# Designing a minibinder against a tryptophan-rich helical face of a DUF222 domain protein

The target was a DUF222 domain-containing protein from Intrasporangiaceae; the sequence used may be only one domain of it. The site posed a mixed chemical problem. Most of it was nonpolar: Leu32, Ala36, Leu43, Leu81, Met89, Trp90 and Trp92, with Pro80, Pro85 and Pro88 beside them. Charged and polar groups sat among these, including Arg35, Gln40, Asp86, His93 and Asp96. A binder had to cover the greasy surface without stranding polar groups against it.

Target sequence: MTNASELLDRAAGHLHAAAHQVEKLGDLRDSLSLRAFAGQIRLNAAGLSGDPQPTDNQQVDWSIPEQLQAALDTLDEIPPLEGPPDLPMWAWHVADLVRSAKDIEAR

Starting binder sequence: SLKEAFIRYLMEAYGLSEEEARKWYAGIYAGPEAYKRLSRELALDLLDMIKGVSEEEKREVLKIVDAIVDAKFVQFMEESIEAHEAAVAQ

The predicted pose of the binder on its target:
């Protein structure tokens, strides 16, 4: 049985994986805007979990939008009343990050 | 008011009493406060990567960060209400 705490940690793990991917790209391109985007992803991970840890999940081949979508899908598994009261706001922000990642990829 | 509309949304979407919805609403405010603190830290870290940014310019950026976070919270509430109303209308 998966509880809200475990789902929050999994979602944060996906966010950390995405942030790592974006940070590497920002470093390769010397891009302040990509470093800022990675920071926004890590900010969301911090908001979801008080003690988030990077995950070495088996999905390292996922694109940045796919990692962020996996985080959102994981959050959507949490019954709203079982999560923290601010979970809907954080999920809403992750959805925006998915959109931003897709916009960056399409350019 | 947007606060009262969002509390009504919580009552309808989650089956909460008014007392429960108001308590939930109070708890939601933890999100924007945490978001502001983290966003200010991020902004300062990024500004330190840029040469020639004065202390006054940093203070102005932090004011803009606060305003953006406030606007995002309003947008979140408005979109939540709109999505709920659209779903009920079907």
């Amino acid at each position: 049985m998966t509880n809200a705490s475990e789902l929050l940690d999994r979602a944060a793990g996906h966010l950390h994986a995405a942030a790592h991917q974006v940070e590497k790209l920002g470093d390769l391109r010397d891009s302040l805007s990509l470093r800022a985007f990675a920071g926004q992803i890590r900010l969301n991970a911090a908001g979801l979990s008080g003690d988030p840890q990077p995950t070495d999940n088996q999905q390292v081949d996922w694109s940045i939008p796919e990692q962020l979508q996996a985080a959102l899908d994981t959050l959507d598994e949490i019954p709203p009343l079982e999560g923290p009261p601010d979970l809907p706001m954080w999920a809403w922000h992750v959805a925006d990050l998915v959109r931003s990642a897709k916009d960056i990829e399409a350019r | 008011s947007l606060k009262e509309a969002f509390i009504r949304y919580l009552m309808e979407a989650y089956g909460l009493s008014e007392e429960e919805a108001r308590k939930w609403y109070a708890g939601i405010y933890a999100g924007p406060e945490a978001y502001k603190r983290l966003s200010r830290e991020l902004a300062l870290d990024l500004l330190d990567m840029i040469k020639g940014v004065s202390e006054e310019e940093k203070r102005e950026v932090l004011k803009i960060v606060d305003a953006i976070v406030d606007a995002k919270f309003v947008q979140f509430m408005e979109e939540s209400i709109e999505a709920h109303e659209a779903a009920v209308a079907q």

The binder was a 90-residue minibinder that met the target through three helices. In the starting model, helix 2 supplied most of the contacts, running from Trp24 near the target's Pro85 to Met49 at its Arg35. Helix 3 covered the target's Trp92, and Tyr14 of helix 1 touched its Pro80 and Leu81.

Structures and outcomes alike came from a prediction model, not from measurement, and real binding may differ. Each variant below was compared with the running best, which at first was the starting design.

## 1. G31N with F76S

This variant joined two swaps, G31N in helix 2 and F76S in helix 3. Together they were predicted to be strongly deleterious, and the running best stayed as it was. Gly31 had made a backbone hydrogen bond to the target's Asp86, while Phe76 had lain against Pro88, Met89 and Trp92. The model could not place the variant reliably, so neither new side chain had contacts worth reading. Serine is small and polar, a likely poor substitute for phenylalanine on a nonpolar patch, but the pairing leaves the share of each swap unknown.

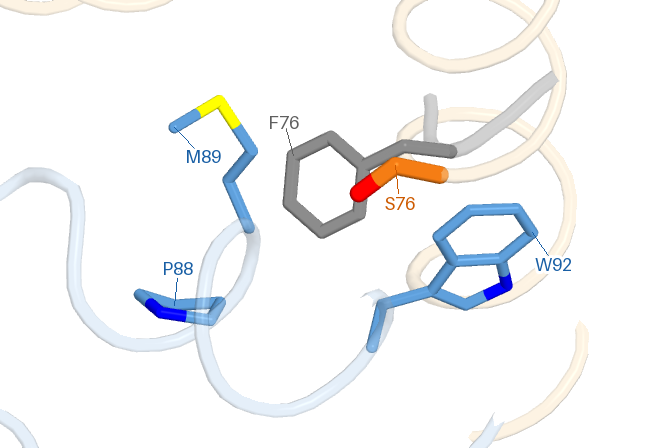
Close-up of F76S, with the old side chain in gray, the new one in orange and the target's Pro88, Met89 and Trp92 in blue. These views use one predicted model apiece and draw its polar contacts as dashes; the text counts only contacts that most of the models share.

## 2. S39L

Here a single swap, S39L, changed the middle of helix 2. It was expected to reduce affinity greatly, and the swap was not kept. Ser39 had only grazed the target's Leu43, so little direct contact was at stake. The binding pose of the variant was too uncertain to show what Leu39 touched. Leucine is larger than serine, and the extra bulk may have been hard to fit at this edge of the interface. Because nothing else changed, the predicted loss belongs to this swap alone.

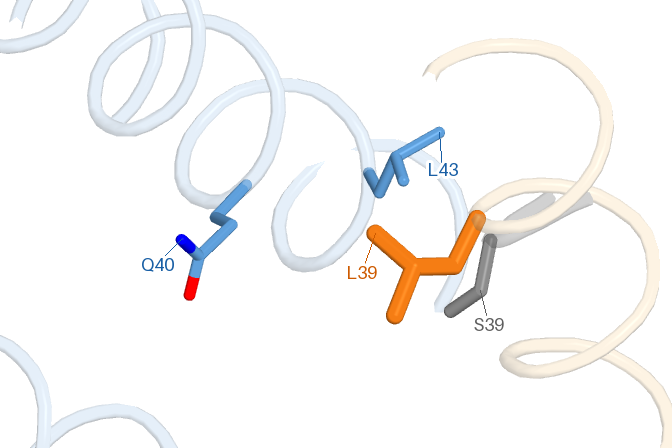
Close-up of S39L beside the target's Gln40 and Leu43.

## 3. G31I with L46V

Two positions in helix 2 changed together: G31I and L46V. The variant was far inferior by the score, and the running best was retained. Gly31 had offered its backbone to the target's Asp86 through a hydrogen bond, and Leu46 had rested against Ala36. No dependable arrangement was predicted for Ile31 or Val46. Isoleucine adds a bulky side chain where glycine has none, which may have crowded the approach to Asp86. Valine, though still nonpolar, is shorter than leucine, and the pair cannot say which change mattered more.

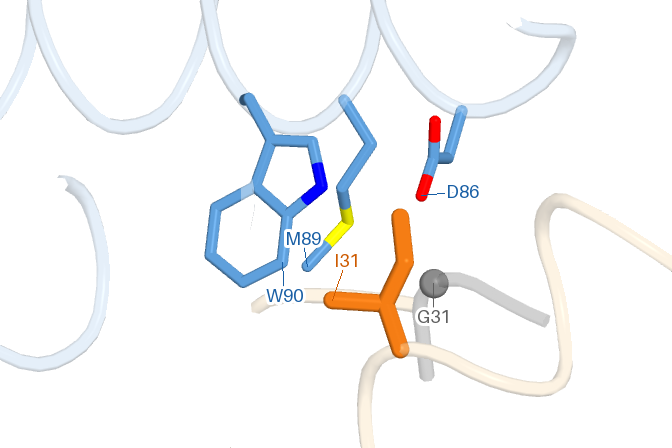
Close-up of G31I with the target's Asp86, Met89 and Trp90.

## 4. L46I with F76M

This variant combined L46I in helix 2 with F76M in helix 3. It was predicted to impair binding severely, so neither swap was carried forward. Leu46 had touched the target's Ala36, and Phe76 had covered Pro88, Met89 and Trp92. The predicted complex was not settled enough to give new contacts for either residue. Both replacements were nonpolar, so loss of greasy character is not an obvious explanation. Methionine does lack phenylalanine's aromatic ring, which may matter beside Trp92, but the result cannot be pinned on that swap.

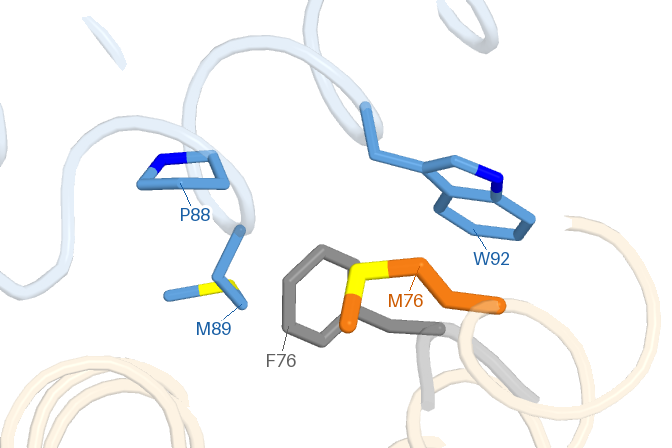
Close-up of F76M with the target's Pro88, Met89 and Trp92.

## 5. L42Y

A lone swap, L42Y, was made in the later part of helix 2. It was predicted to be markedly deleterious, and Leu42 remained in the running best. That leucine had sat against the target's Gly39 and Gln40. With tyrosine there, the model gave no trustworthy placement from which to read replacement contacts. Tyrosine is bulkier than leucine and carries a polar hydroxyl, so a poor fit against this part of the target is a reasonable inference. As a single change, L42Y bears the whole predicted penalty.

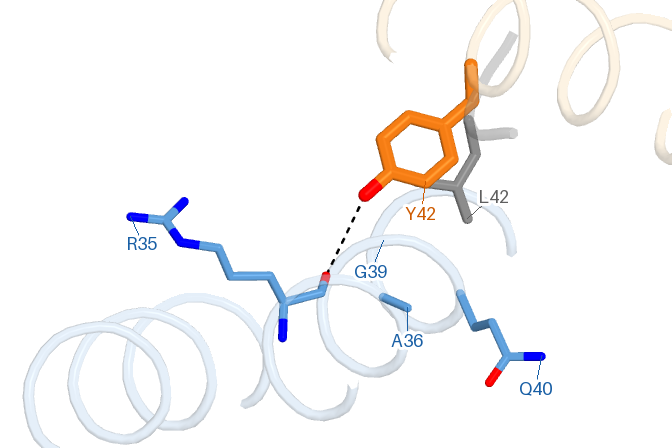
Close-up of L42Y with the target's Arg35, Ala36, Gly39 and Gln40.

## 6. G27W with F76M

The next variant paired G27W, near the start of helix 2, with F76M in helix 3. Its expected affinity fell far below that of the running best, which was left unchanged. Gly27 had made only slight contact with the target's Pro85, whereas Phe76 had covered Pro88, Met89 and Trp92. Neither Trp27 nor Met76 could be assigned contacts with any confidence. Tryptophan is the largest side chain and glycine has none, so crowding near Pro85 is possible. F76M had again arrived with a partner, leaving its own effect unresolved.

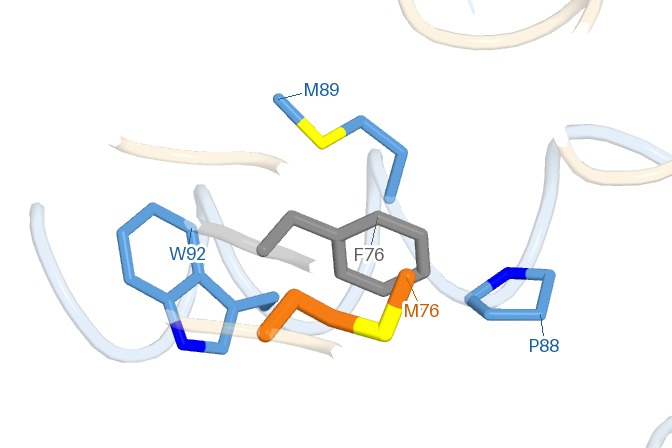
Close-up of F76M with the target's Pro88, Met89 and Trp92.

## 7. I28E with K72R

This variant brought I28E in helix 2 together with K72R in helix 3. It was expected to reduce affinity by a wide margin, and both original residues were kept. Ile28 had rested on the target's Pro85. Lys72 had lain along Trp92 and formed a salt bridge with Asp96. After the swaps, the modelled interface was too unsure to interpret. Arginine keeps lysine's positive charge, so the more suspicious change is I28E, which puts a negative charge in place of a nonpolar side chain. That remains an inference, since the two were not separated.

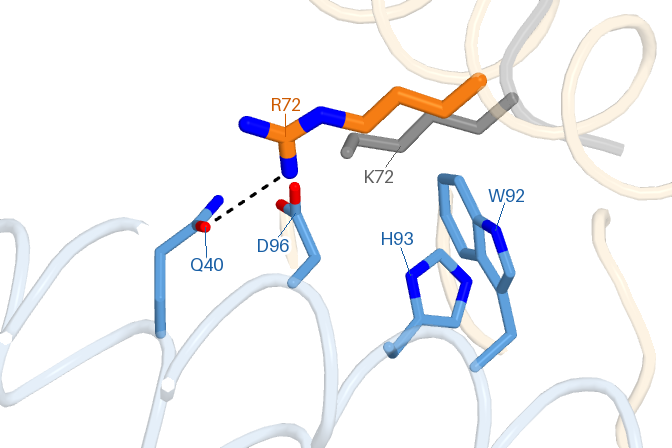
Close-up of K72R with the target's Gln40, Trp92, His93 and Asp96.

## 8. L38M with F76D

Here L38M in helix 2 was joined by F76D in helix 3. The variant was much inferior by the score, and the running best did not change. Leu38 had touched the target's Leu43, and Phe76 had met Pro88, Met89 and Trp92. No firm contacts emerged for Met38 or Asp76. Methionine is also nonpolar, while aspartate introduces a negative charge against a greasy patch, so F76D is the likelier source of trouble. The combined result does not prove it.

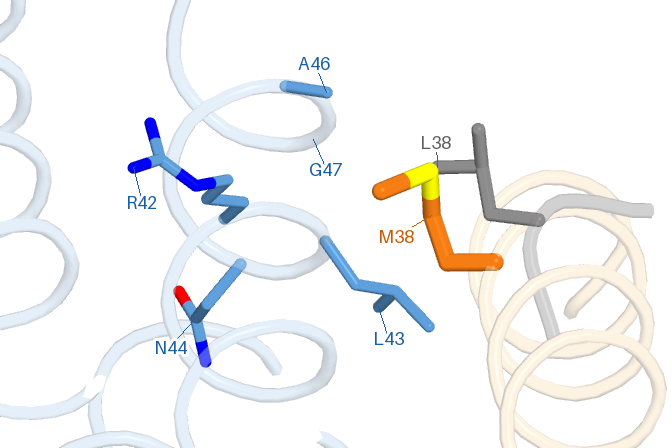
Close-up of L38M, with the variant laid onto the earlier design's pose, near the target's Arg42, Leu43, Asn44, Ala46 and Gly47.

## 9. K3R

One swap, K3R, was made in helix 1. It was predicted to be beneficial, and Arg3 was carried forward into the running best. Neither Lys3 nor Arg3 had a lasting contact with the target, and both side chains are positively charged. The changes appeared elsewhere: Lys72 now also touched the target's His93, and Phe73 reached Met89. The contacts do not explain how a residue away from the interface would produce this gain, so Arg3 is best treated as a predicted improvement without a clear cause.

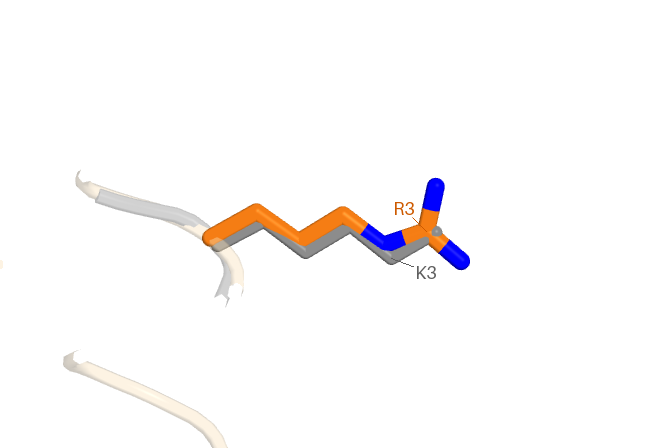
Close-up of K3R, where no target residue is close enough to be drawn.

## 10. A34L with F76W

This variant, built on the Arg3 design, paired A34L in helix 2 with F76W in helix 3. It was predicted to improve binding, and both swaps entered the running best. Ala34 had only brushed the target's Trp90, but Leu34 settled against it. Trp76 kept the same neighbors as Phe76: Pro88, Met89 and Trp92. Phe73 lost its contact with Met89. Larger nonpolar side chains at both positions could offer more surface to this greasy region, a plausible reason for the gain, though its division between the swaps is unknown.

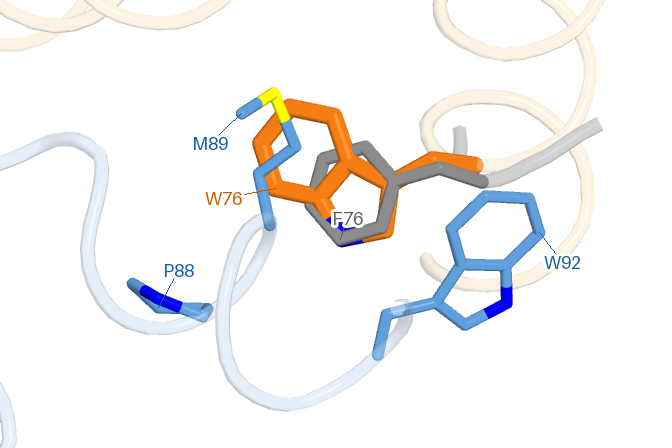
Close-up of F76W with the target's Pro88, Met89 and Trp92.

## 11. G27E with P32A

Two swaps in helix 2 came next, G27E and P32A. Together they were expected to enhance affinity, and both were carried forward. Gly27 had scarcely met the target's Pro85; Glu27 now lay against it. At position 32 the direct contact shrank, because Pro32 had rested on Met89 and Ala32 only skimmed it. Phe73, however, regained its contact with Met89. Glutamate has a side chain to extend toward Pro85 where glycine has none, which may have helped, but P32A could equally have contributed.

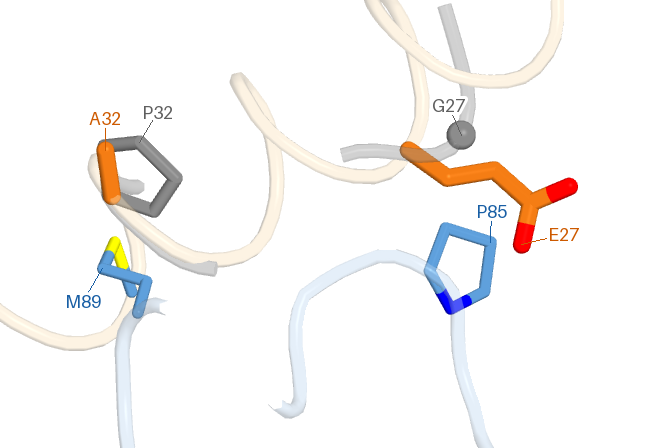
Close-up of G27E and P32A with the target's Pro85 and Met89.

## 12. Y14L with K72V

This variant combined Y14L in helix 1 with K72V in helix 3. It was predicted to be roughly neutral, and the running best stood. Tyr14 had touched the target's Pro80 and Leu81, while Leu14 kept only Leu81. Lys72 had lain against Trp92 and His93, and Val72 kept only Trp92. Ile28 also lost a contact with Asp86. Both new side chains were nonpolar and held part of the old surface, which may be why the model saw little net change. It did not show that either swap was neutral by itself.

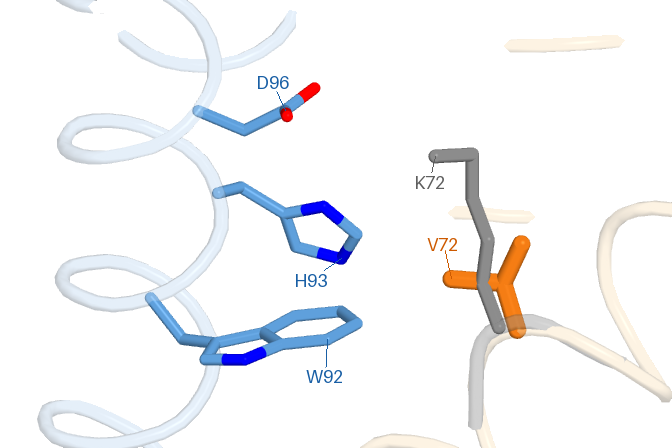
Close-up of K72V with the target's Trp92, His93 and Asp96.

## 13. A32Y with Y35F

Both swaps here, A32Y and Y35F, fell in helix 2. The variant scored about level with the running best and was not adopted. Tyr32, like Ala32 before it, made only marginal contact with the target's Met89. Phe35 kept all the neighbors of Tyr35: Leu43, Trp90 and His93. Phenylalanine retains the aromatic ring and drops only the hydroxyl, so the ring probably matters more than the polar group at position 35. The pairing could still hide small opposing effects.

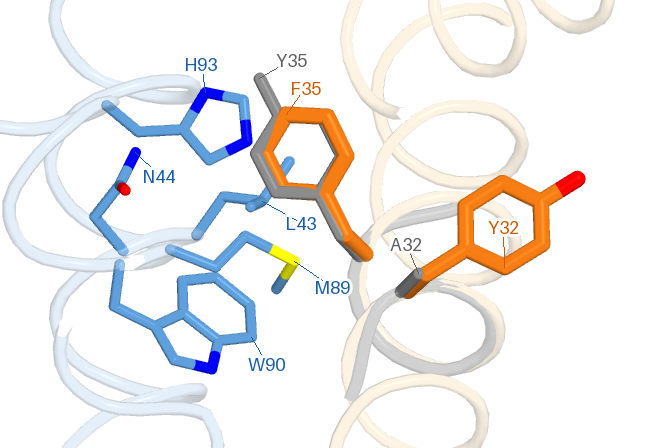
Close-up of Y35F and A32Y with the target's Leu43, Asn44, Met89, Trp90 and His93.

## 14. Y14F with L42I

Y14F in helix 1 was tested alongside L42I in helix 2. No meaningful change in affinity was expected, and neither swap was taken up. Phe14 held the target's Pro80 and Leu81 just as Tyr14 had. Leu42 had touched Gly39 and Gln40; Ile42 kept Gly39 but exchanged Gln40 for Leu43. Elsewhere, Leu34 lost Trp90 and Lys72 lost Trp92. Isoleucine is nonpolar and close in size to leucine, which may explain why position 42 seemed to tolerate it, at least in this pairing.

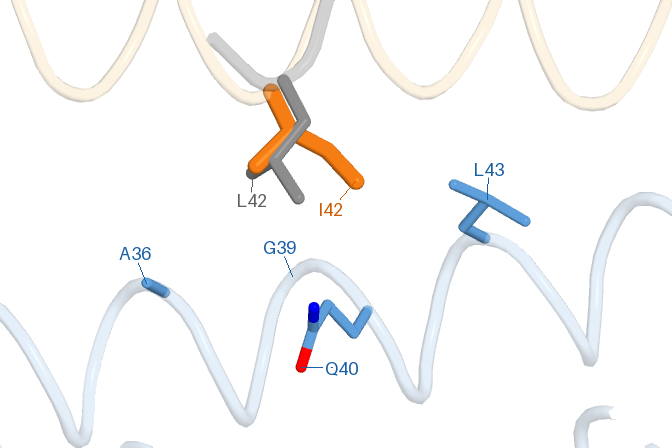
Close-up of L42I with the target's Ala36, Gly39, Gln40 and Leu43.

## 15. Y14F with E27M

This time Y14F accompanied E27M, a swap near the start of helix 2. The pair was predicted to be neutral overall, leaving the running best in place. Phe14 again kept the target's Pro80 and Leu81, and Met27 stayed against Pro85 as Glu27 had. With those contacts preserved, the negative charge at position 27 may matter less than having a side chain long enough to reach the proline.

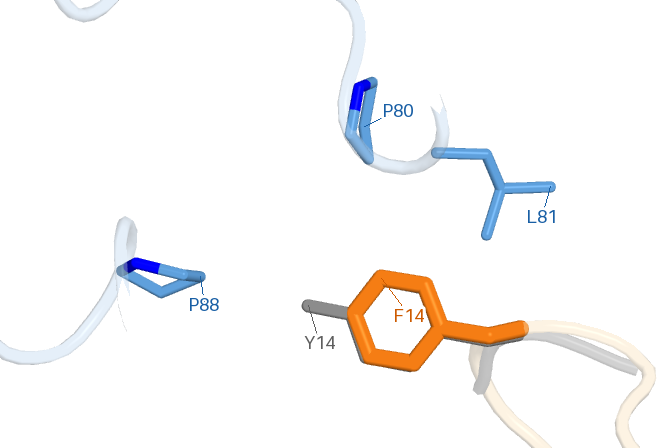
Close-up of Y14F with the target's Pro80, Leu81 and Pro88.

## 16. E79V

E79V was a single swap in helix 3. By the score it was neither clearly superior nor inferior, and Glu79 was retained. The contacts changed more than the outcome did. Glu79 had made a hydrogen bond to the target's Trp92 and lain against it, whereas Val79 had no lasting contact with the target. Lys72 lost its contact with Trp92 too. Valine is smaller and cannot replace the side-chain hydrogen bond; why the model predicted so little cost is not clear from the contacts.

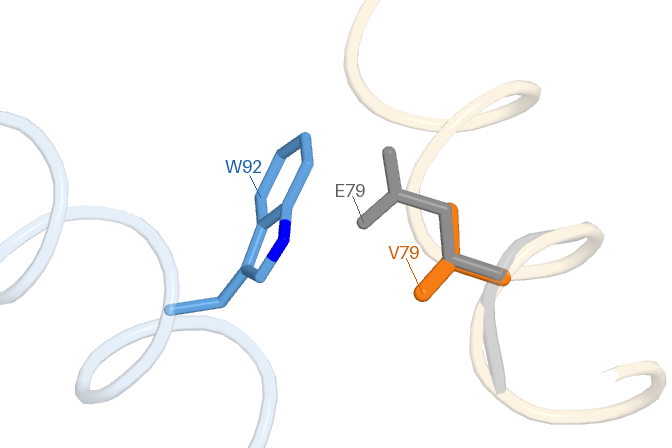
Close-up of E79V with the target's Trp92.

## 17. Y14F with E79L

The last variant joined Y14F in helix 1 to E79L in helix 3. Its predicted affinity was essentially unchanged, and the running best was not replaced. Phe14 once more held the target's Pro80 and Leu81. Leu79 lost the hydrogen bond that Glu79 had made to Trp92 but still lay against that residue. Leucine's nonpolar surface may have offset the missing polar contact, though the paired result cannot isolate such a balance.

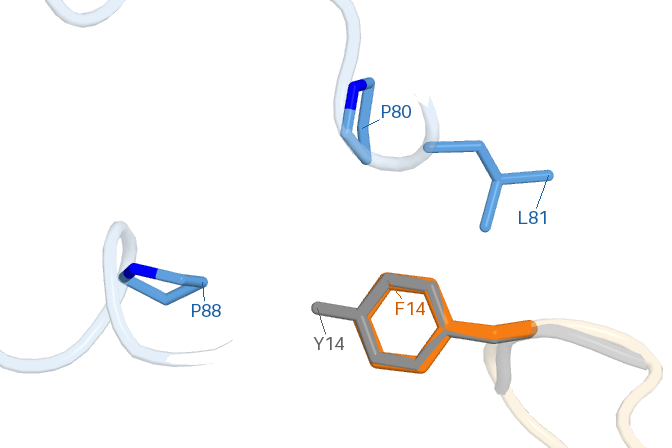
Close-up of Y14F with the target's Pro80, Leu81 and Pro88.

## The best design overall

The best design was the one reached with G27E and P32A. Relative to the start it carried K3R, G27E, P32A, A34L and F76W, and it was predicted to bind far better, with a confidently modelled interface.

Final binder sequence: SLREAFIRYLMEAYGLSEEEARKWYAEIYAGAELYKRLSRELALDLLDMIKGVSEEEKREVLKIVDAIVDAKFVQWMEESIEAHEAAVAQ

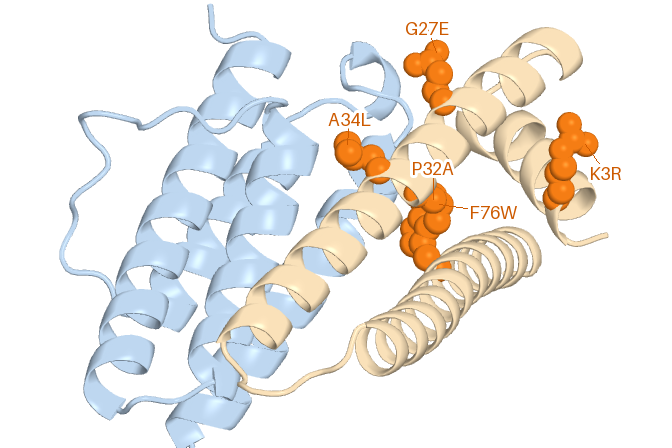
The whole final complex, with the target in pale blue, the binder in pale orange and the side chains that differ from the start shown as orange spheres.

## What this target wants from a binder

The predictions favor a mostly nonpolar helix 2 laid along the target. Leu42 and Leu46 cover the stretch around Arg35, Ala36, Gly39 and Gln40, and Leu38 meets Leu43. At position 42, tyrosine alone was strongly disfavored, while isoleucine was tolerated alongside Y14F. Position 35 calls for an aromatic ring near Leu43, Trp90 and His93, with or without the hydroxyl. Leucine at 34 is a sensible choice against Trp90, though its benefit was never separated from that of Trp76.

Helix 3 should present a large aromatic residue at position 76 to Pro88, Met89 and Trp92. Tryptophan appeared in an improved variant; serine, methionine and aspartate appeared only in much poorer ones, always with partners. Around Trp92, positions 72 and 79 look more forgiving: losing the charge at 72 or the hydrogen bond from 79 brought little predicted change in the variants that tested them.

Near Pro85, a side chain of moderate length at 27, either glutamate or methionine, is compatible with the best predictions, and at 14 an aromatic residue or leucine seems acceptable. The clearest single warning besides L42Y is S39L, so position 39 is best left small. Added bulk at Gly31 and a negative charge at Ile28 also deserve caution, although neither was tested alone. The predicted gain from K3R is a reminder that a helpful change need not touch the target, even when its cause remains unknown.